Side-chain changes in a minibinder against Peptidase M15B

The target is Peptidase M15B, or possibly one domain of it: MITNGDYFGSKPHTEAQEDAAQELLDRVNALIDEAESEGVHVRQNCPNTGTEISGSKGGSGDGGFRLPTATTGAARSSHKVLPEEAPEGAGVDVYDPANALDDWITSKNLDTAGTSNSVLEKHGLYREHPHDTPHWCHLTTRPVSTGVRTFNP

The starting binder is: GLTQDEAWAVLRYISNLYLRDPEDPDIRRGFELHREVRIAEHLDDEELYAAAAERADRWARRLLGL

All structures here, and any gain, loss or tie in binding, are computed rather than measured.

Variant 1. Leu43→Gln changes a residue at the end of the binder's second helix that only grazes the target's Gly61. Predicted binding drops sharply, and the variant cannot be placed reliably on the target. So faint a contact does not explain the loss, though leucine may help hold the binder's own shape.

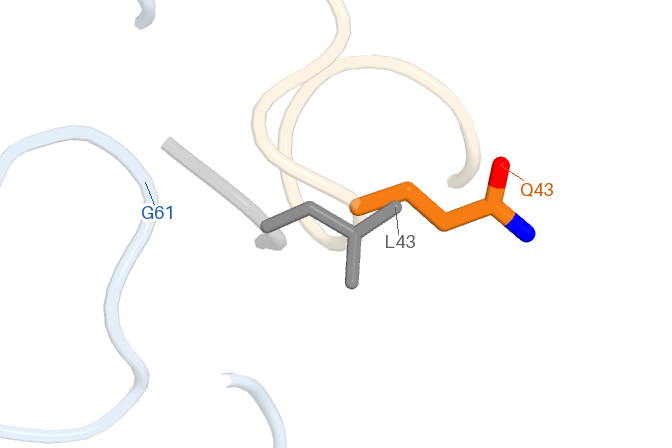
Leu43→Gln beside the target's Gly61, with the old side chain gray, the new one orange and target residues blue. Dashes in these pictures mark polar contacts in a single prediction; a bond that most other predictions lack is treated as absent in the text.

Variant 2. His34→Tyr, in the second helix, replaces a hydrogen-bond partner of the target's Asp132. Binding-wise, the variant is predicted to be improved. Tyrosine keeps the bond and also rests against Asp132, and this added contact probably outweighs the loss of the hydrogen bond from binder Arg12 to the backbone of target Pro153. Tyr34 is carried forward in the working design.

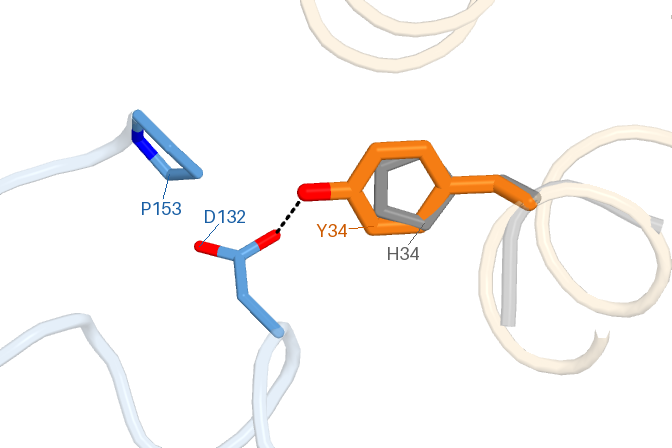
His34→Tyr with the target's Asp132 and Pro153.

Variant 3. Phe31→Asn removes a second-helix ring that lies against the target's His131. Once it is introduced, the design is expected to become a much weaker binder. Asparagine hydrogen-bonds to His131, and binder Glu46 gains a bond to the backbone of target Thr71, but binder Leu19 leaves target Asn152. New hydrogen bonds apparently cannot replace the ring's broad surface.

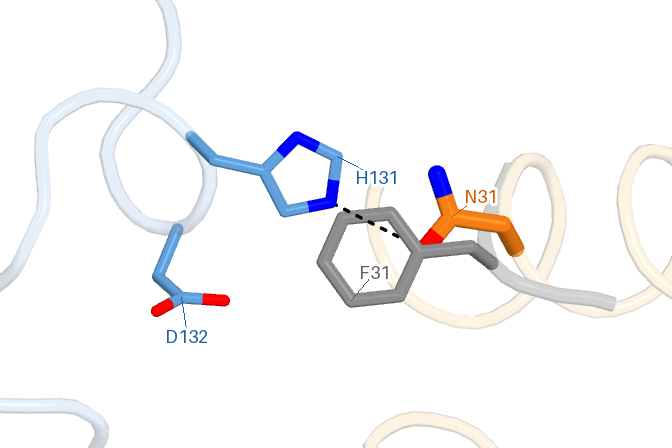
Phe31→Asn with the target's His131 and Asp132.

Variant 4. Tyr18→Phe takes the hydroxyl from a first-helix residue that also leans on the target's His131. The variant is computed to underperform the working design by a wide margin. Phenylalanine keeps no lasting contact with the target, suggesting that the hydroxyl supplies reach or helps position the ring.

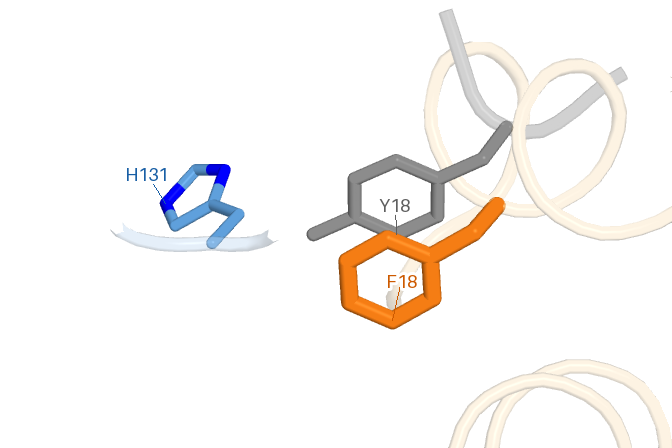
Tyr18→Phe with the target's His131.

Variant 5. Glu41→Met alters a second-helix residue that forms a salt bridge with the target's Arg66 and sits against its Thr72 and Gly73. Modelled binding falls steeply. Methionine still touches Gly73 and bonds to Arg66 through its own backbone, but the salt bridge is gone, which is the likely cause. Binder Gln4 also loses its bond to the backbone of target Thr72, and binder Tyr18 leaves target His131.

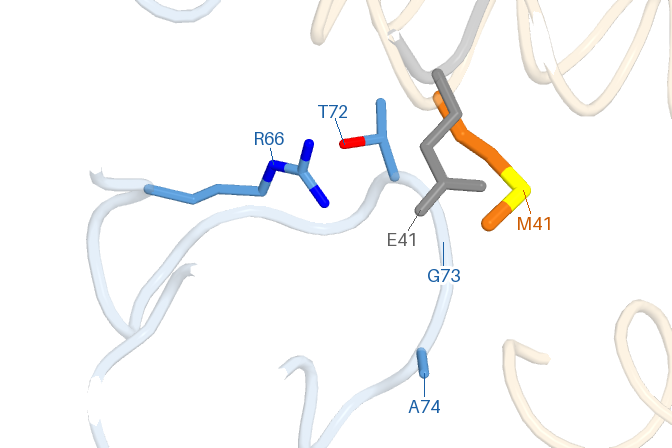
Glu41→Met with the target's Arg66, Thr72, Gly73 and Ala74.

Variant 6. Phe31→Leu puts a branched, nonpolar side chain in place of the ring against the target's His131. Predicted binding is severely impaired. Leucine holds no steady contact, and although binder Glu46 gains a bond to the target's Thr71 backbone, binder Leu19, Arg35 and Ile39 lose their contacts with target Asn152, His131 and Pro134, respectively. Hydrophobicity alone seems insufficient here.

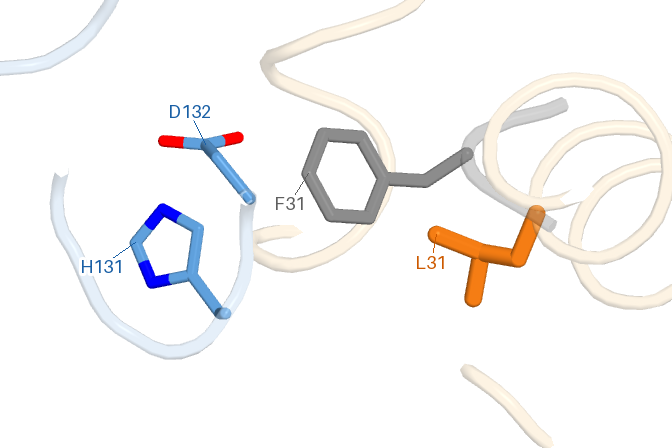
Phe31→Leu with the target's His131 and Asp132.

Variant 7. Arg38→His replaces a second-helix residue that forms a salt bridge with the target's Glu128, hydrogen-bonds to its Asp132 backbone and lies against its Trp136. The change is predicted to make a far weaker binder, with no dependable bound arrangement. Histidine is shorter and mostly uncharged, so it probably cannot serve this acidic patch.

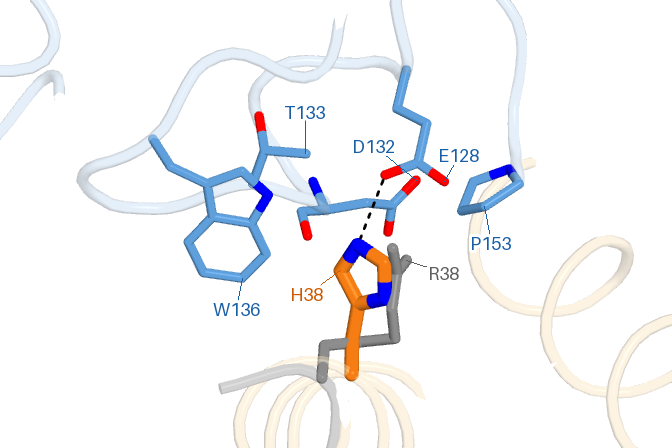
Arg38→His with the target's Glu128, Asp132, Thr133, Trp136 and Pro153.

Variant 8. Trp8→Arg exchanges a first-helix ring that covers the target's Gly73, Ala74 and Pro153. In the calculations, the variant falls far behind the working design. Arginine retains only Ala74, and binder Glu41 slips off target Thr72. These small, largely nonpolar target residues likely suit a flat ring better than a flexible, charged chain.

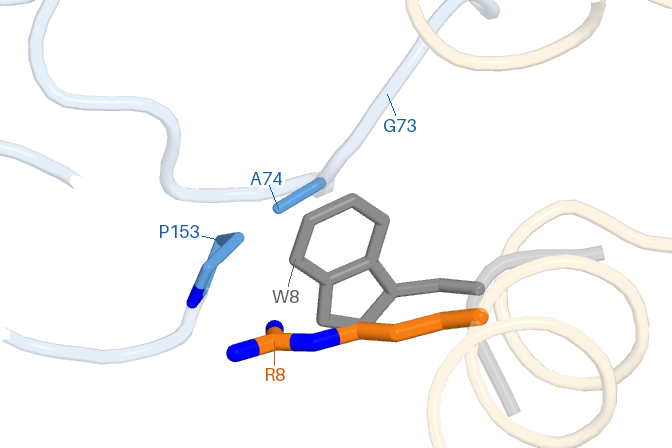
Trp8→Arg with the target's Gly73, Ala74 and Pro153.

Variant 9. Arg12→Ser shortens a first-helix residue that, in the working design, only brushes the target's Pro153. Predicted binding drops heavily. Yet serine bonds to the Pro153 backbone, binder Leu11 and Ser15 come to touch Pro153, and Ser15 bonds to target Asp132. Meanwhile, binder Gln4 loses its bonds to the backbone of target Ala70 and Thr72, and binder Leu19 leaves target Asn152. The helix may shift toward Pro153 at the expense of more valuable contacts.

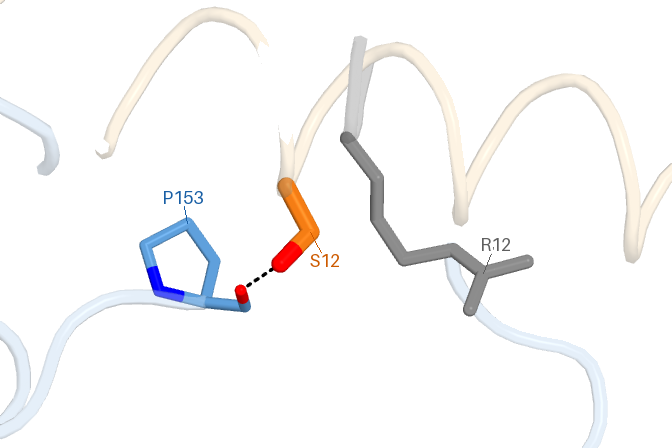
Arg12→Ser with the target's Pro153.

Variant 10. Tyr49→Ala removes a third-helix ring that rests on the target's Thr72 and Gly73 and hydrogen-bonds to the Gly73 backbone. Binding-wise, the variant is computed to be greatly impaired, and its position on the target is uncertain. A methyl group presumably offers neither the surface nor the hydrogen bond that this target loop favors.

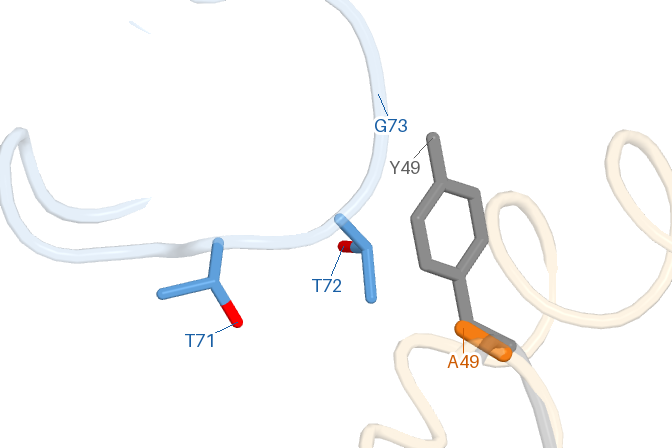
Tyr49→Ala with the target's Thr71, Thr72 and Gly73.

Variant 11. Phe31→Ser swaps the ring beside the target's His131 for a small polar group. With it, the binder is expected to become much weaker. Serine makes no stable contact, and binder Leu19, Arg35 and Ile39 lose the same contacts as with leucine. Together, the changes at position 31 suggest that the ring both covers His131 and steadies the surrounding interface.

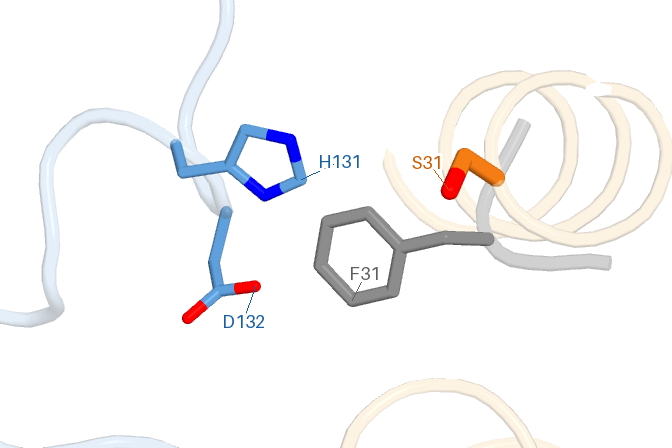
Phe31→Ser with the target's His131 and Asp132.

Variant 12. Glu46→Lys reverses the charge of a third-helix residue that hydrogen-bonds to the target's Thr71. The variant is predicted to underperform the working design substantially. Lysine merely skims target Thr71 and Thr72. It cannot accept a hydrogen bond as glutamate does, which may account for part of the loss.

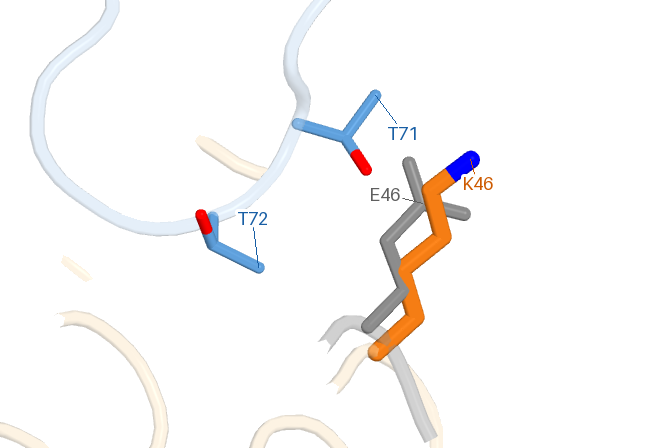
Glu46→Lys with the target's Thr71 and Thr72.

Variant 13. Leu43→Glu places a charge where leucine lightly touches the target's Ser60, Gly61 and Asp62. Computed binding declines sharply. Glutamate meets target Ser56 and bonds to it through its own backbone, while binder Arg12 and Leu19 gain contact with target Pro153 and His131, respectively. However, binder Ile39 loses target Pro134 and Trp136. As with glutamine, a polar side chain may unsettle this end of the helix.

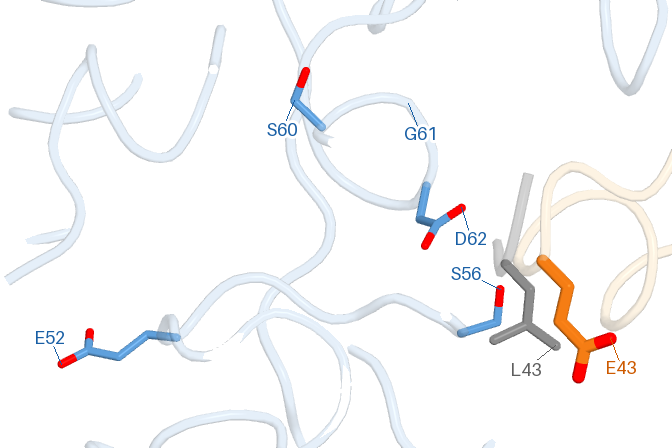
Leu43→Glu with the target's Glu52, Ser56, Ser60, Gly61 and Asp62.

Variant 14. Leu19→Gln makes a first-helix residue next to the target's Asn152 polar. Predicted binding is essentially unchanged. Glutamine rests against Asn152 much as leucine does, so this contact seems not to require a nonpolar side chain. The working design keeps Leu19.

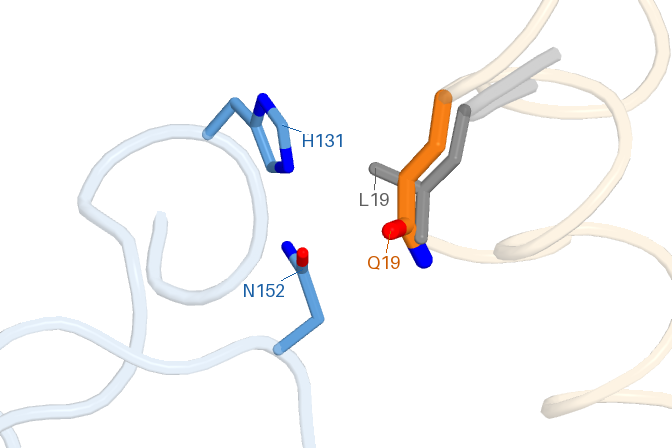
Leu19→Gln with the target's His131 and Asn152.

Variant 15. Arg38→Phe substitutes a nonpolar ring for the arginine that engages the target's Glu128, Asp132 and Trp136. The modelled result is a far weaker binder with no trustworthy placement. A ring might suit Trp136, but it can form neither the salt bridge nor the hydrogen bond. As with histidine, the long, positive side chain is probably what is missed.

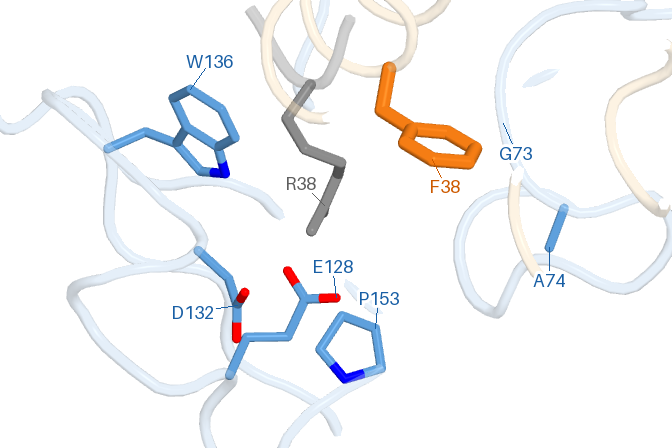
Arg38→Phe, laid onto the earlier design's pose, with the target's Gly73, Ala74, Glu128, Asp132, Trp136 and Pro153.

Variant 16. His42→Ala trims a second-helix residue that hydrogen-bonds to the target's Asp93, nestles against its Asp93 and Trp136, and makes a backbone-to-backbone bond with its Asp62. The variant is predicted to trail the working design badly, and no clear bound structure emerges. Alanine keeps the backbone groups, so the loss probably reflects the missing polar ring.

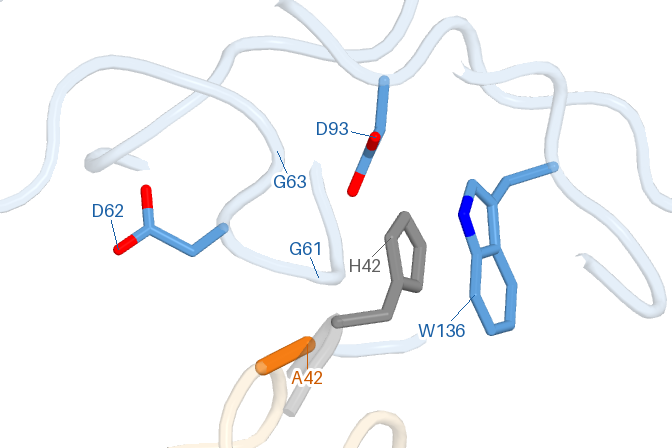
His42→Ala, laid onto the earlier design's pose, with the target's Gly61, Asp62, Gly63, Asp93 and Trp136.

Variant 17. Glu41→Leu makes the binder's partner for target Arg66, Thr72 and Gly73 nonpolar. Expected binding plunges, and the variant has no well-defined seat on the target. Like methionine, leucine lacks a negative charge, strengthening the inference that the salt bridge to Arg66 matters.

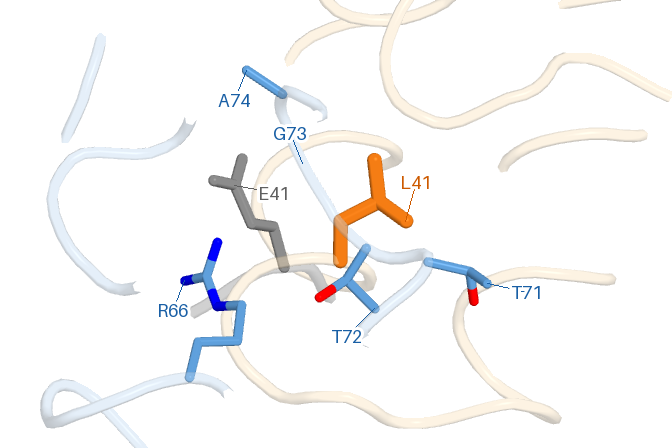
Glu41→Leu, laid onto the earlier design's pose, with the target's Arg66, Thr71, Thr72, Gly73 and Ala74.

Variant 18. Tyr18→Asn replaces the ring against the target's His131 with a short amide. Binding-wise, the variant is modelled as strongly impaired. Asparagine scarcely reaches His131, and binder Glu41 loses target Thr72, although binder Arg12 gains contact with target Pro153 and binder Glu46 bonds to the target's Thr71 backbone. Taken with phenylalanine, this suggests that position 18 needs tyrosine's ring and hydroxyl together.

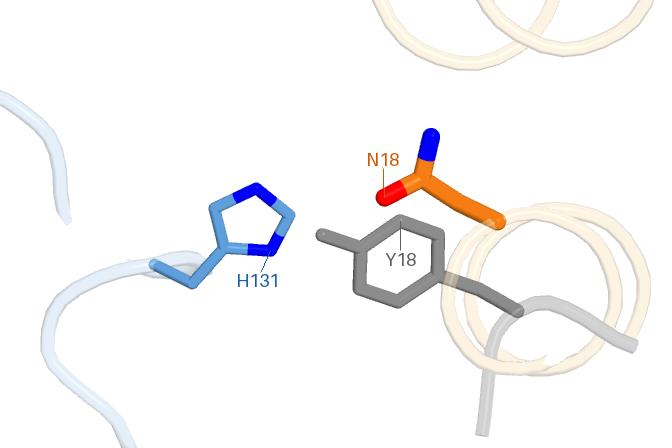
Tyr18→Asn with the target's His131.

Variant 19. Arg12→Lys keeps the positive charge on a residue that hardly meets the target's Pro153. Once it is introduced, the design is predicted to become a tighter binder. Lysine lies against Pro153 and hydrogen-bonds to its backbone. Serine makes such a bond too, so the likely advantage is a long, slim chain that reaches Pro153 without costing contacts elsewhere. Lys12 joins the working design.

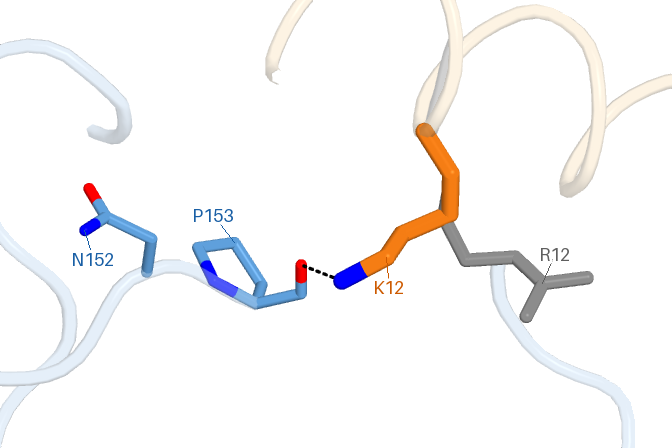
Arg12→Lys with the target's Asn152 and Pro153.

The best design overall carries His34→Tyr/Arg12→Lys. It is predicted to bind far better than the starting binder, with a confidently modelled interface.

Its sequence is: GLTQDEAWAVLKYISNLYLRDPEDPDIRRGFELYREVRIAEHLDDEELYAAAAERADRWARRLLGL

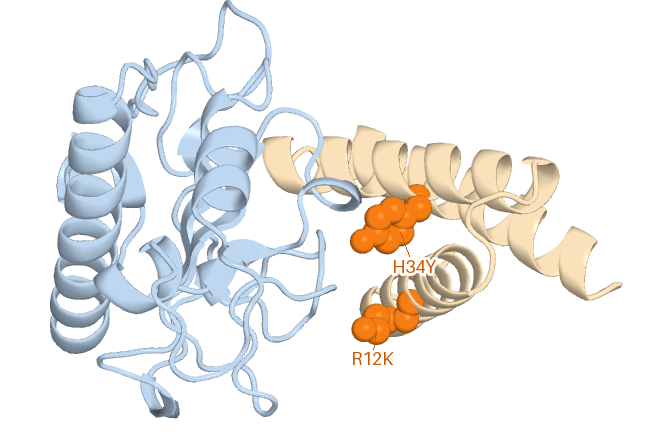
The final complex, with the target pale blue, the binder pale orange and the side chains that differ from the start as orange spheres.

Against this target, the predictions favor a second helix with matched charges and polar groups: binder Arg38 for target Glu128, Glu41 for Arg66, and His42 for Asp93 and Trp136. They also favor aromatic surfaces, with binder Phe31 and Tyr18 against target His131, Tyr34 bonding to Asp132, Trp8 over Gly73, Ala74 and Pro153, and Tyr49 along Thr72 and Gly73. At binder position 12, lysine suits target Pro153 best of the residues tried.

Binder Gln4 and Asp44 hydrogen-bond to the target loop around Thr72, and binder Arg35 and Ile39 rest against target Pro134, but none is varied, so their needs remain untested. Binder position 19 tolerates glutamine as well as leucine.

The predictions argue against removing the charges at binder positions 38 and 41, shrinking the interface rings, dropping the hydroxyl of Tyr18, or putting serine at position 12. They also disfavor a polar residue at binder position 43 or lysine at 46, even though neither position is a steady contact in the final complex. An added hydrogen bond appears to be a poor trade when it costs established contacts elsewhere.